Substitutions in a nanobody designed against Mediator subunit 31

The target is Mediator of RNA polymerase II transcription subunit 31 from Tilletia.

Target sequence: MSAPLPLPLPASSPTPPTPAEREANQTRFSTELEFVSALSSPAYLASLAQRGVLHDARFVRYLHYLAQHWRTPEYARFVRYPAGLTMLGYLLEEDFRGAVGAEGWEEMARNKMVGHWATWRTASSSS

Starting nanobody, numbered sequentially along the chain: QVQLVETGGGLVQPGGSLRLSCTASGFTFSGRFVTWYRQAPGKQRELVAVIFGIDDGTNYTDSVRGRFTISRDNTKNMVYLQMNSLKPEDTAVYYCNVNSLGSWGQGTQVTVSS

This is the structural model for those sequences.
């Protein structure tokens, strides 16, 4: 995580971050960006569902944490594939998490996510 | 007490149409992700169609795309599955589902036979 961290590091003093703190922040930013970007992959989402991760309360809390920051303009501009941000929003809903990994879901998601992203961007450009 | 009830199934000839309805008591469909599943004898229950709560977008499996249409009527608190150009391989029990409810209705039988 190289982006500023407005949340996890409460400032108990106004000292500048150490080099180690700065490196850790950059690593966290990169890890979160990679994860958010991976959410655009239906196969990856299906694998999360198969491992039971989507029902783990700690993981769901992590999704909410990511949504608070990565769906804002300040962070979203770094996400290469906006489909990952769209999927992050859907994953906040328990009803959607329950359907991920069901028989036929990966095929359906592969067709719609690619088409939805392409259609959304194409329609915005054309109109 | 929350229940989902599927209706509208029946026996129909190949090429025919049916409209399935999903009604709910103790629950509202507005803003919710809703799915239709189907299960043929001896097979796994599979997704057929979805409608997203966030943007009312829809999606379908390839086997039904272009033939089936999912929709929601928030004023009637109903979700529908319009099924056109039915084929024998569409024969199954059809279920609507909202995963957070934790239970399934009895479904509605659709049989496509000449």

All structures and binding effects described here are computed predictions, and none has been measured.

The first candidate carries F52M, in CDR2 of the nanobody, and predicted affinity increases. Phe52 lies against the target's Tyr90 and Phe96, and Met52 keeps both partners. Elsewhere, the nanobody's framework residue Asp62 gains close contact with the target's Asn111. Methionine is still hydrophobic but is more flexible than a phenyl ring, so it may settle more easily against these aromatic side chains. F52M is kept, and this candidate becomes the parent, the best design so far and the basis for further substitutions.

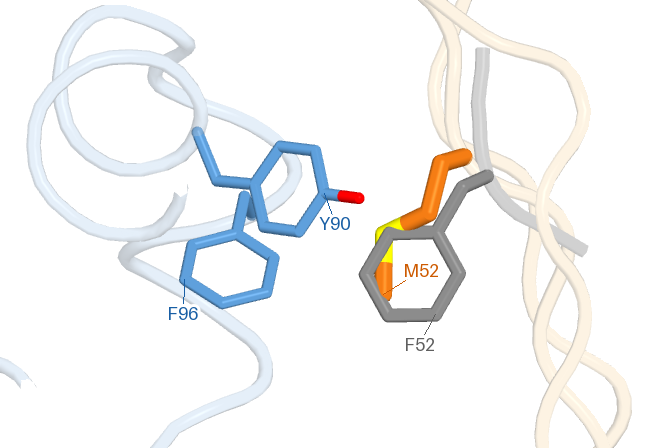
F52M beside the target's Tyr90 and Phe96, with the old side chain in gray, the new one in orange and target residues in blue. In every panel, a dashed line is a polar contact in that particular model; a bond that most other predictions lack is treated as absent in the text.

With T58L, also in CDR2, predicted affinity decreases sharply. Thr58 has no steady contact with the target in the parent, yet the leucine variant cannot be placed on the target with confidence. No lost contact accounts for this. Leucine is larger, lacks the hydroxyl and branches farther from the backbone, so it might crowd the interface or alter the shape of CDR2. The parent keeps Thr58.

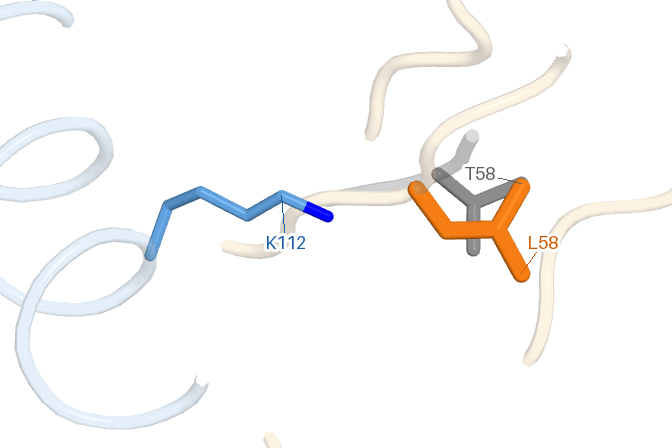
T58L, shown with the target's Lys112.

S100Y, in CDR3, brings a large decrease in predicted affinity. The nanobody's Ser100 touches the target's Glu94 and hydrogen-bonds to Asp95 through both its backbone and its side chain. With tyrosine there is no reliable binding geometry to inspect. Tyrosine also has a hydroxyl, but holds it at the far end of a bulky ring, where it probably cannot reach the carboxylate from the same backbone position. Ser100 stays.

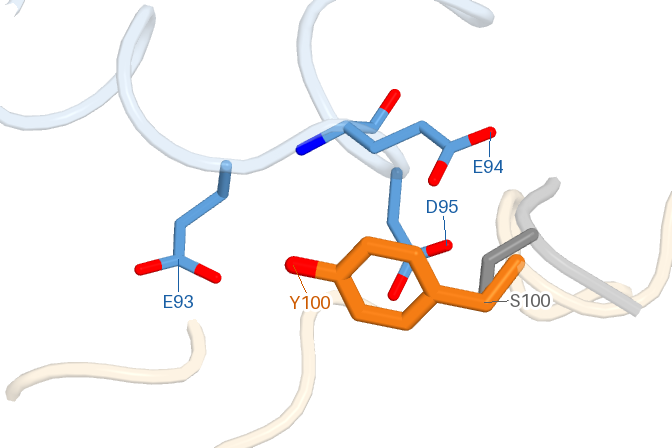
S100Y overlaid on the parent's pose, with the target's Glu93, Glu94 and Asp95.

The next candidate changes the neighboring CDR3 residue with N99H, and predicted affinity increases. In the parent, the backbone of Asn99 hydrogen-bonds to the target's Asp95, while its side chain bonds to the backbone of Asp95 and Gly98. His99 stays against both residues but makes none of those bonds. In the nanobody's framework, Leu47 gains contact with the target's Met108, and Arg65 replaces Asp62 in resting against Asn111.

The flat imidazole ring may fit the helix surface well at Gly98, where there is no side chain in the way, or the benefit may come from the framework shifts. The contacts do not separate these possibilities, but they show that a design can shed hydrogen bonds and still improve. The parent now carries F52M/N99H.

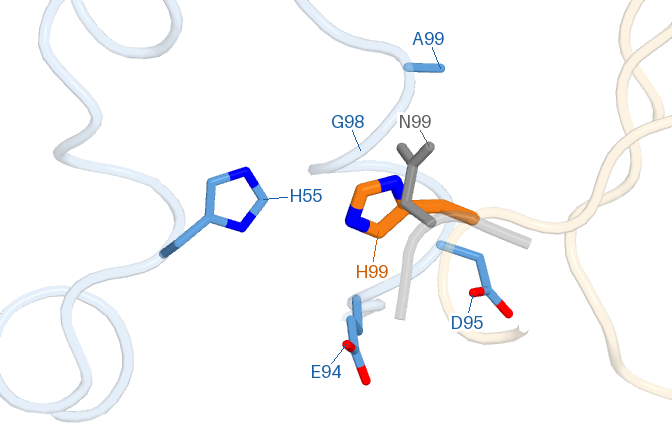
N99H with the target's Asp95 and Gly98, and nearby His55, Glu94 and Ala99.

T58L is tried on this new parent, and predicted affinity again decreases steeply. As before, Thr58 has no persistent partner on the target, and the leucine variant yields no trustworthy complex. The contacts still offer no explanation, although the repeat shows that the penalty holds with either Asn or His at nanobody position 99. The substitution is dropped.

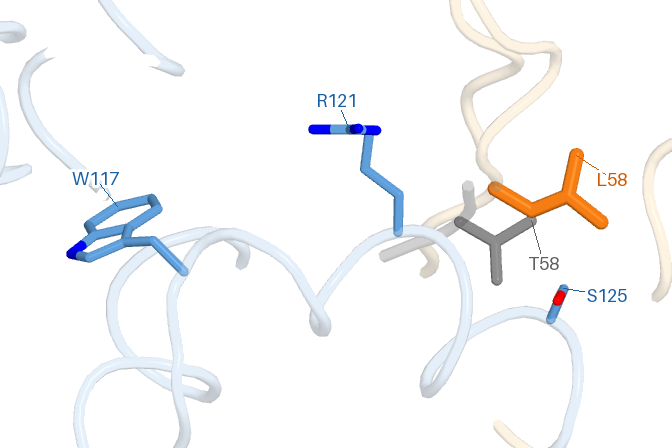
T58L in the F52M/N99H parent, with the target's Trp117, Arg121 and Ser125.

For R32S, in CDR1, the decrease in predicted affinity is large. The nanobody's Arg32 forms a salt bridge with the target's Asp95, and the serine variant has no well-defined position on the target. Serine has neither the charge nor the reach of arginine. Since CDR3 also gathers around Asp95, the salt bridge probably helps offset the cost of enclosing that negative charge. Arg32 remains in the parent.

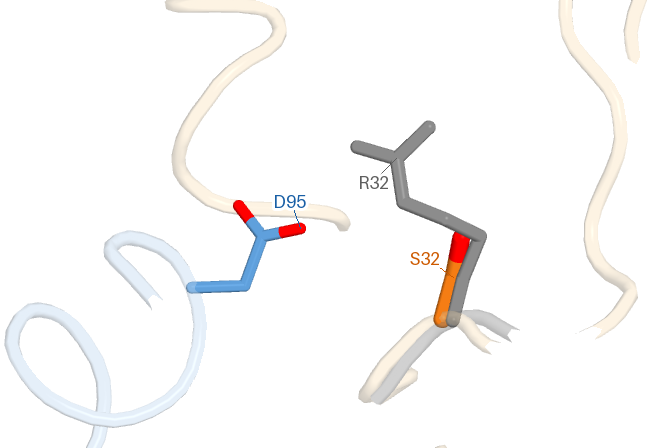
R32S next to the target's Asp95.

F33R changes the adjacent CDR1 residue, and predicted affinity decreases markedly. Phe33 rests against the target's Asp95, Phe96 and Ala99, whereas the arginine variant gives no dependable bound arrangement. A positive charge near Asp95 might look attractive, but Phe96 and Ala99 offer a nonpolar surface. Arginine likely gives up the fit of the phenyl ring and brings a charged group to a place where it is poorly solvated. The parent is unchanged.

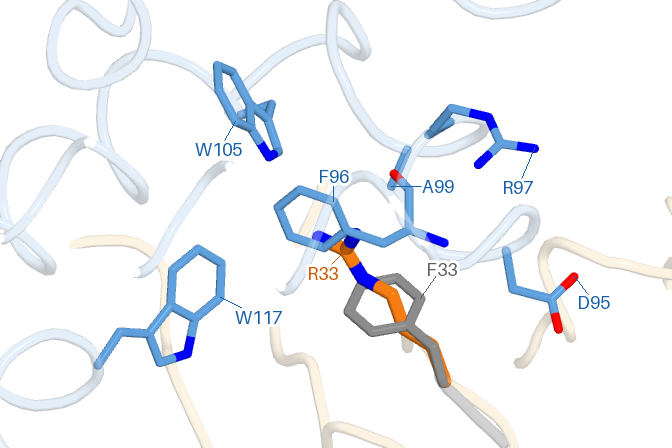
F33R superimposed on the parent's pose, with target residues including Asp95, Phe96, Arg97 and Ala99.

Predicted affinity increases with G57R, in CDR2. Gly57 makes no lasting contact, while Arg57 lies against Met113 in a loop of the target. The backbone of the nanobody's framework residue Tyr60 also gains a hydrogen bond to the target's Asn111. No salt bridge appears, so the likely contribution is the long aliphatic part of arginine covering the methionine. Replacing glycine may also make CDR2 less flexible. The substitution is carried forward, making the parent F52M/G57R/N99H.

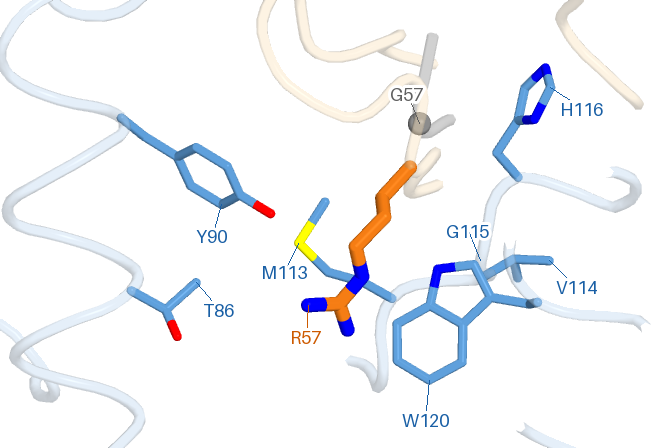
G57R with the target's Met113 through His116, along with Thr86, Tyr90 and Trp120.

With D55T, in the same CDR, predicted affinity decreases. The nanobody's Asp55 touches the target's Tyr90 and hydrogen-bonds to it. Thr55 loses both interactions and only grazes the target's His116, and the neighboring nanobody residue Ile54 loses its own contact with Tyr90. A carboxylate is a good acceptor for a tyrosine hydroxyl, and the shorter, neutral threonine apparently cannot hold this part of the loop in the same place. Asp55 is retained.

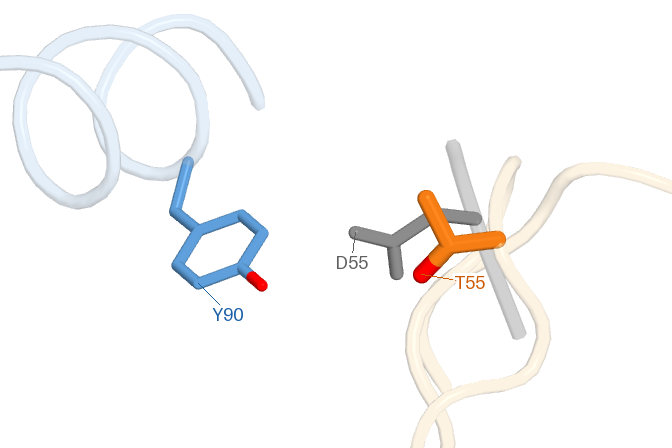
D55T beside the target's Tyr90.

I54V leaves predicted affinity about the same. Ile54 in CDR2 lies against the target's Tyr90, and so does Val54. Both side chains are hydrophobic and beta-branched, and the extra carbon of isoleucine seems to add little here. With no clear advantage to valine, the parent keeps Ile54.

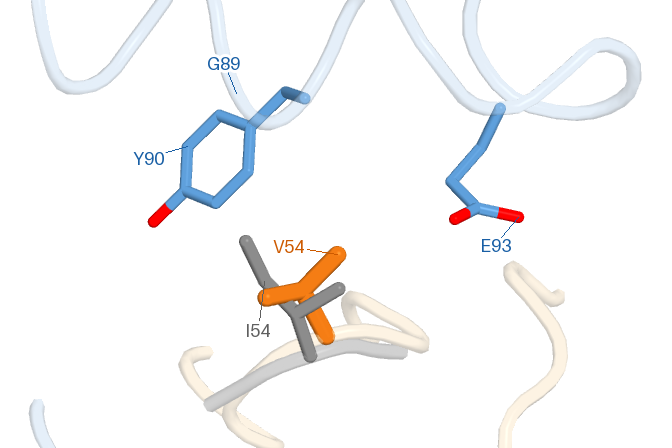
I54V with the target's Gly89, Tyr90 and Glu93.

The candidate with R57L shows essentially no change in predicted affinity. Leu57 contacts the target's Met113 just as Arg57 does. In addition, the nanobody's Thr58 gains a hydrogen bond to the backbone of the target's Val114, and its Tyr60 comes into contact with that valine, though these bring no net benefit. That an uncharged residue serves as well supports the inference that position 57 contributes nonpolar contact and does not need a positive charge. Arg57 stays in the parent.

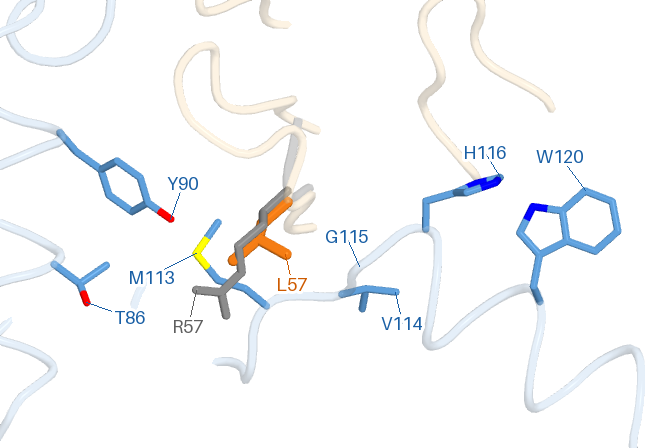
R57L with the target's Met113, Val114 and surrounding residues, including Tyr90 and Trp120.

G31S, in CDR1, has no appreciable effect on predicted affinity. Gly31 has no steady partner, and Ser31 only brushes the target's Glu93. The position appears to lie at the rim of the interface, where a small polar side chain can remain mostly in solvent. The substitution is not kept.

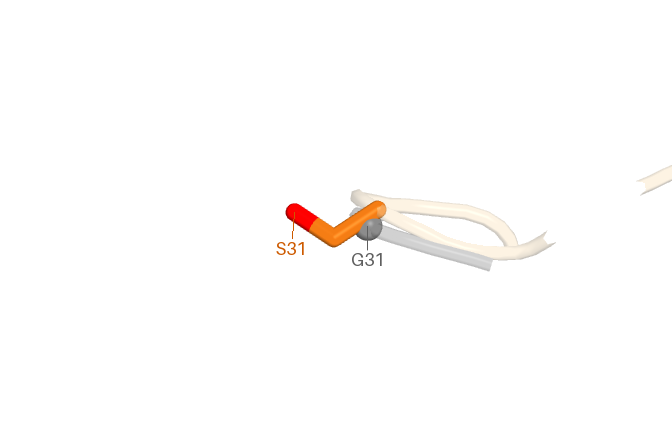
G31S, with no target residue close enough to be drawn.

Predicted affinity also holds level with G31N. Like the glycine it replaces, Asn31 makes no sustained contact with the target. Together with the serine result, this suggests that CDR1 does not depend on glycine's flexibility here, and that small polar side chains find little to engage. The parent keeps Gly31.

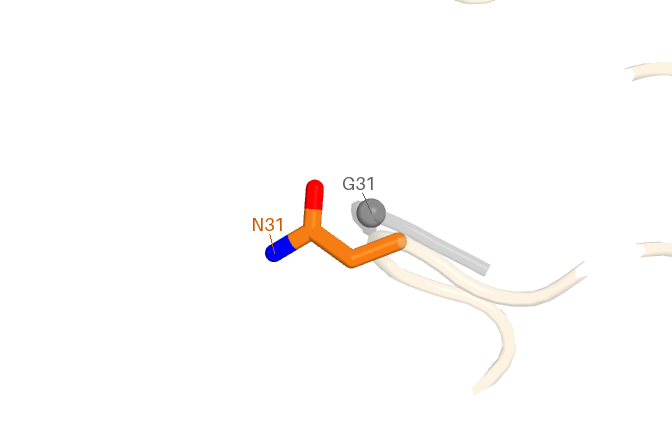
G31N, with no target residue near enough to appear.

F33R returns, now in the parent that carries Arg57, and again predicted affinity decreases sharply. Phe33 still sits against the target's Asp95, Phe96 and Ala99, and the arginine variant again lacks a credible placement. The added contacts in CDR2 do not compensate, consistent with this nonpolar patch being central to the interface. Phe33 stays.

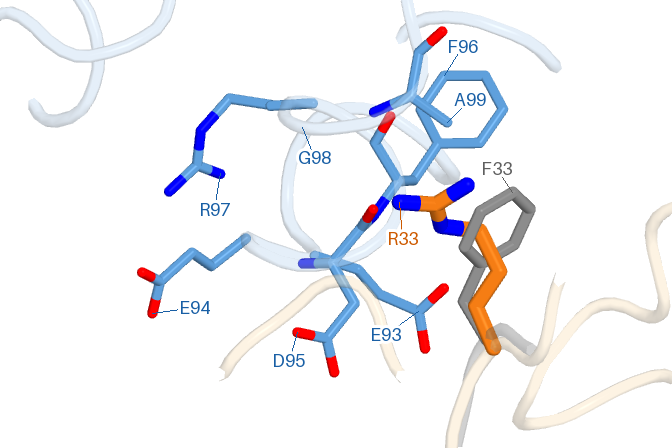
F33R laid onto the pose of the F52M/G57R/N99H parent, with the target's Glu93 through Ala99.

With T58S, predicted affinity is practically unchanged. In the current parent, the backbone of Thr58 hydrogen-bonds to the backbone of the target's Val114. Ser58 preserves that bond, and the nanobody's Tyr60 gains contact with Val114. Threonine's methyl group thus seems dispensable. Set against the leucine results, this suggests a preference for a small or hydroxyl-bearing side chain, although leucine was tried only in earlier parents. Thr58 is retained.

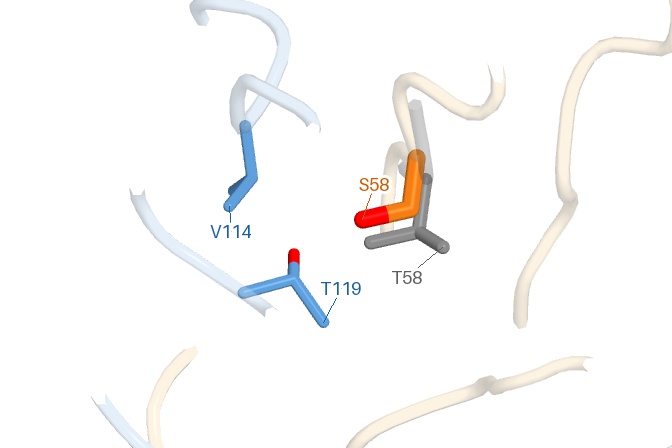
T58S with the target's Val114 and Thr119.

The best design overall is F52M/G57R/N99H. Its predicted affinity shows a large increase over the starting nanobody, and its interface is modelled with confidence.

Final nanobody sequence: QVQLVETGGGLVQPGGSLRLSCTASGFTFSGRFVTWYRQAPGKQRELVAVIMGIDDRTNYTDSVRGRFTISRDNTKNMVYLQMNSLKPEDTAVYYCNVHSLGSWGQGTQVTVSS

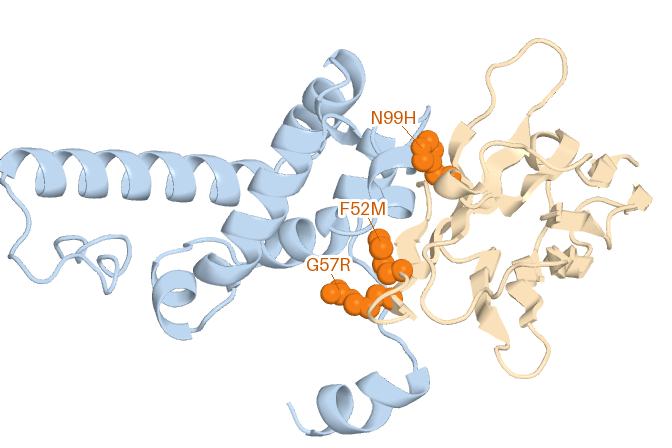
The final complex, with the target in pale blue, the nanobody in pale orange and the side chains changed by F52M/G57R/N99H as orange spheres.

The predictions favor a binder that surrounds the target's Asp95 with complementary groups while covering the nonpolar surface beside it. On the nanobody, that means a long cationic side chain at 32 for the salt bridge, a small hydrogen-bonding serine at 100, and a hydrophobic ring at 33 against the target's Phe96 and Ala99. Histidine is preferred to asparagine at 99, over the target's Gly98.

Around the target's Tyr90, the predictions favor flexible methionine at nanobody position 52, either isoleucine or valine at 54, and aspartate as a hydrogen-bond partner at 55. Position 57 benefits from a side chain that reaches the target's Met113, with arginine and leucine about equal. Position 58 pairs with the target's Val114 through its backbone and accepts threonine or serine. The framework also contributes, with Leu47 against the target's Ala102, Trp105 and Met108, and Asn59, Tyr60, Asp62 and Arg65 around its Asn111, but these positions were not varied.

The substitutions to avoid are those with large predicted penalties: serine at 32, arginine at 33, leucine at 58 and tyrosine at 100. Threonine at 55 carries a smaller but clear cost, while position 31 tolerates serine or asparagine without gaining from either.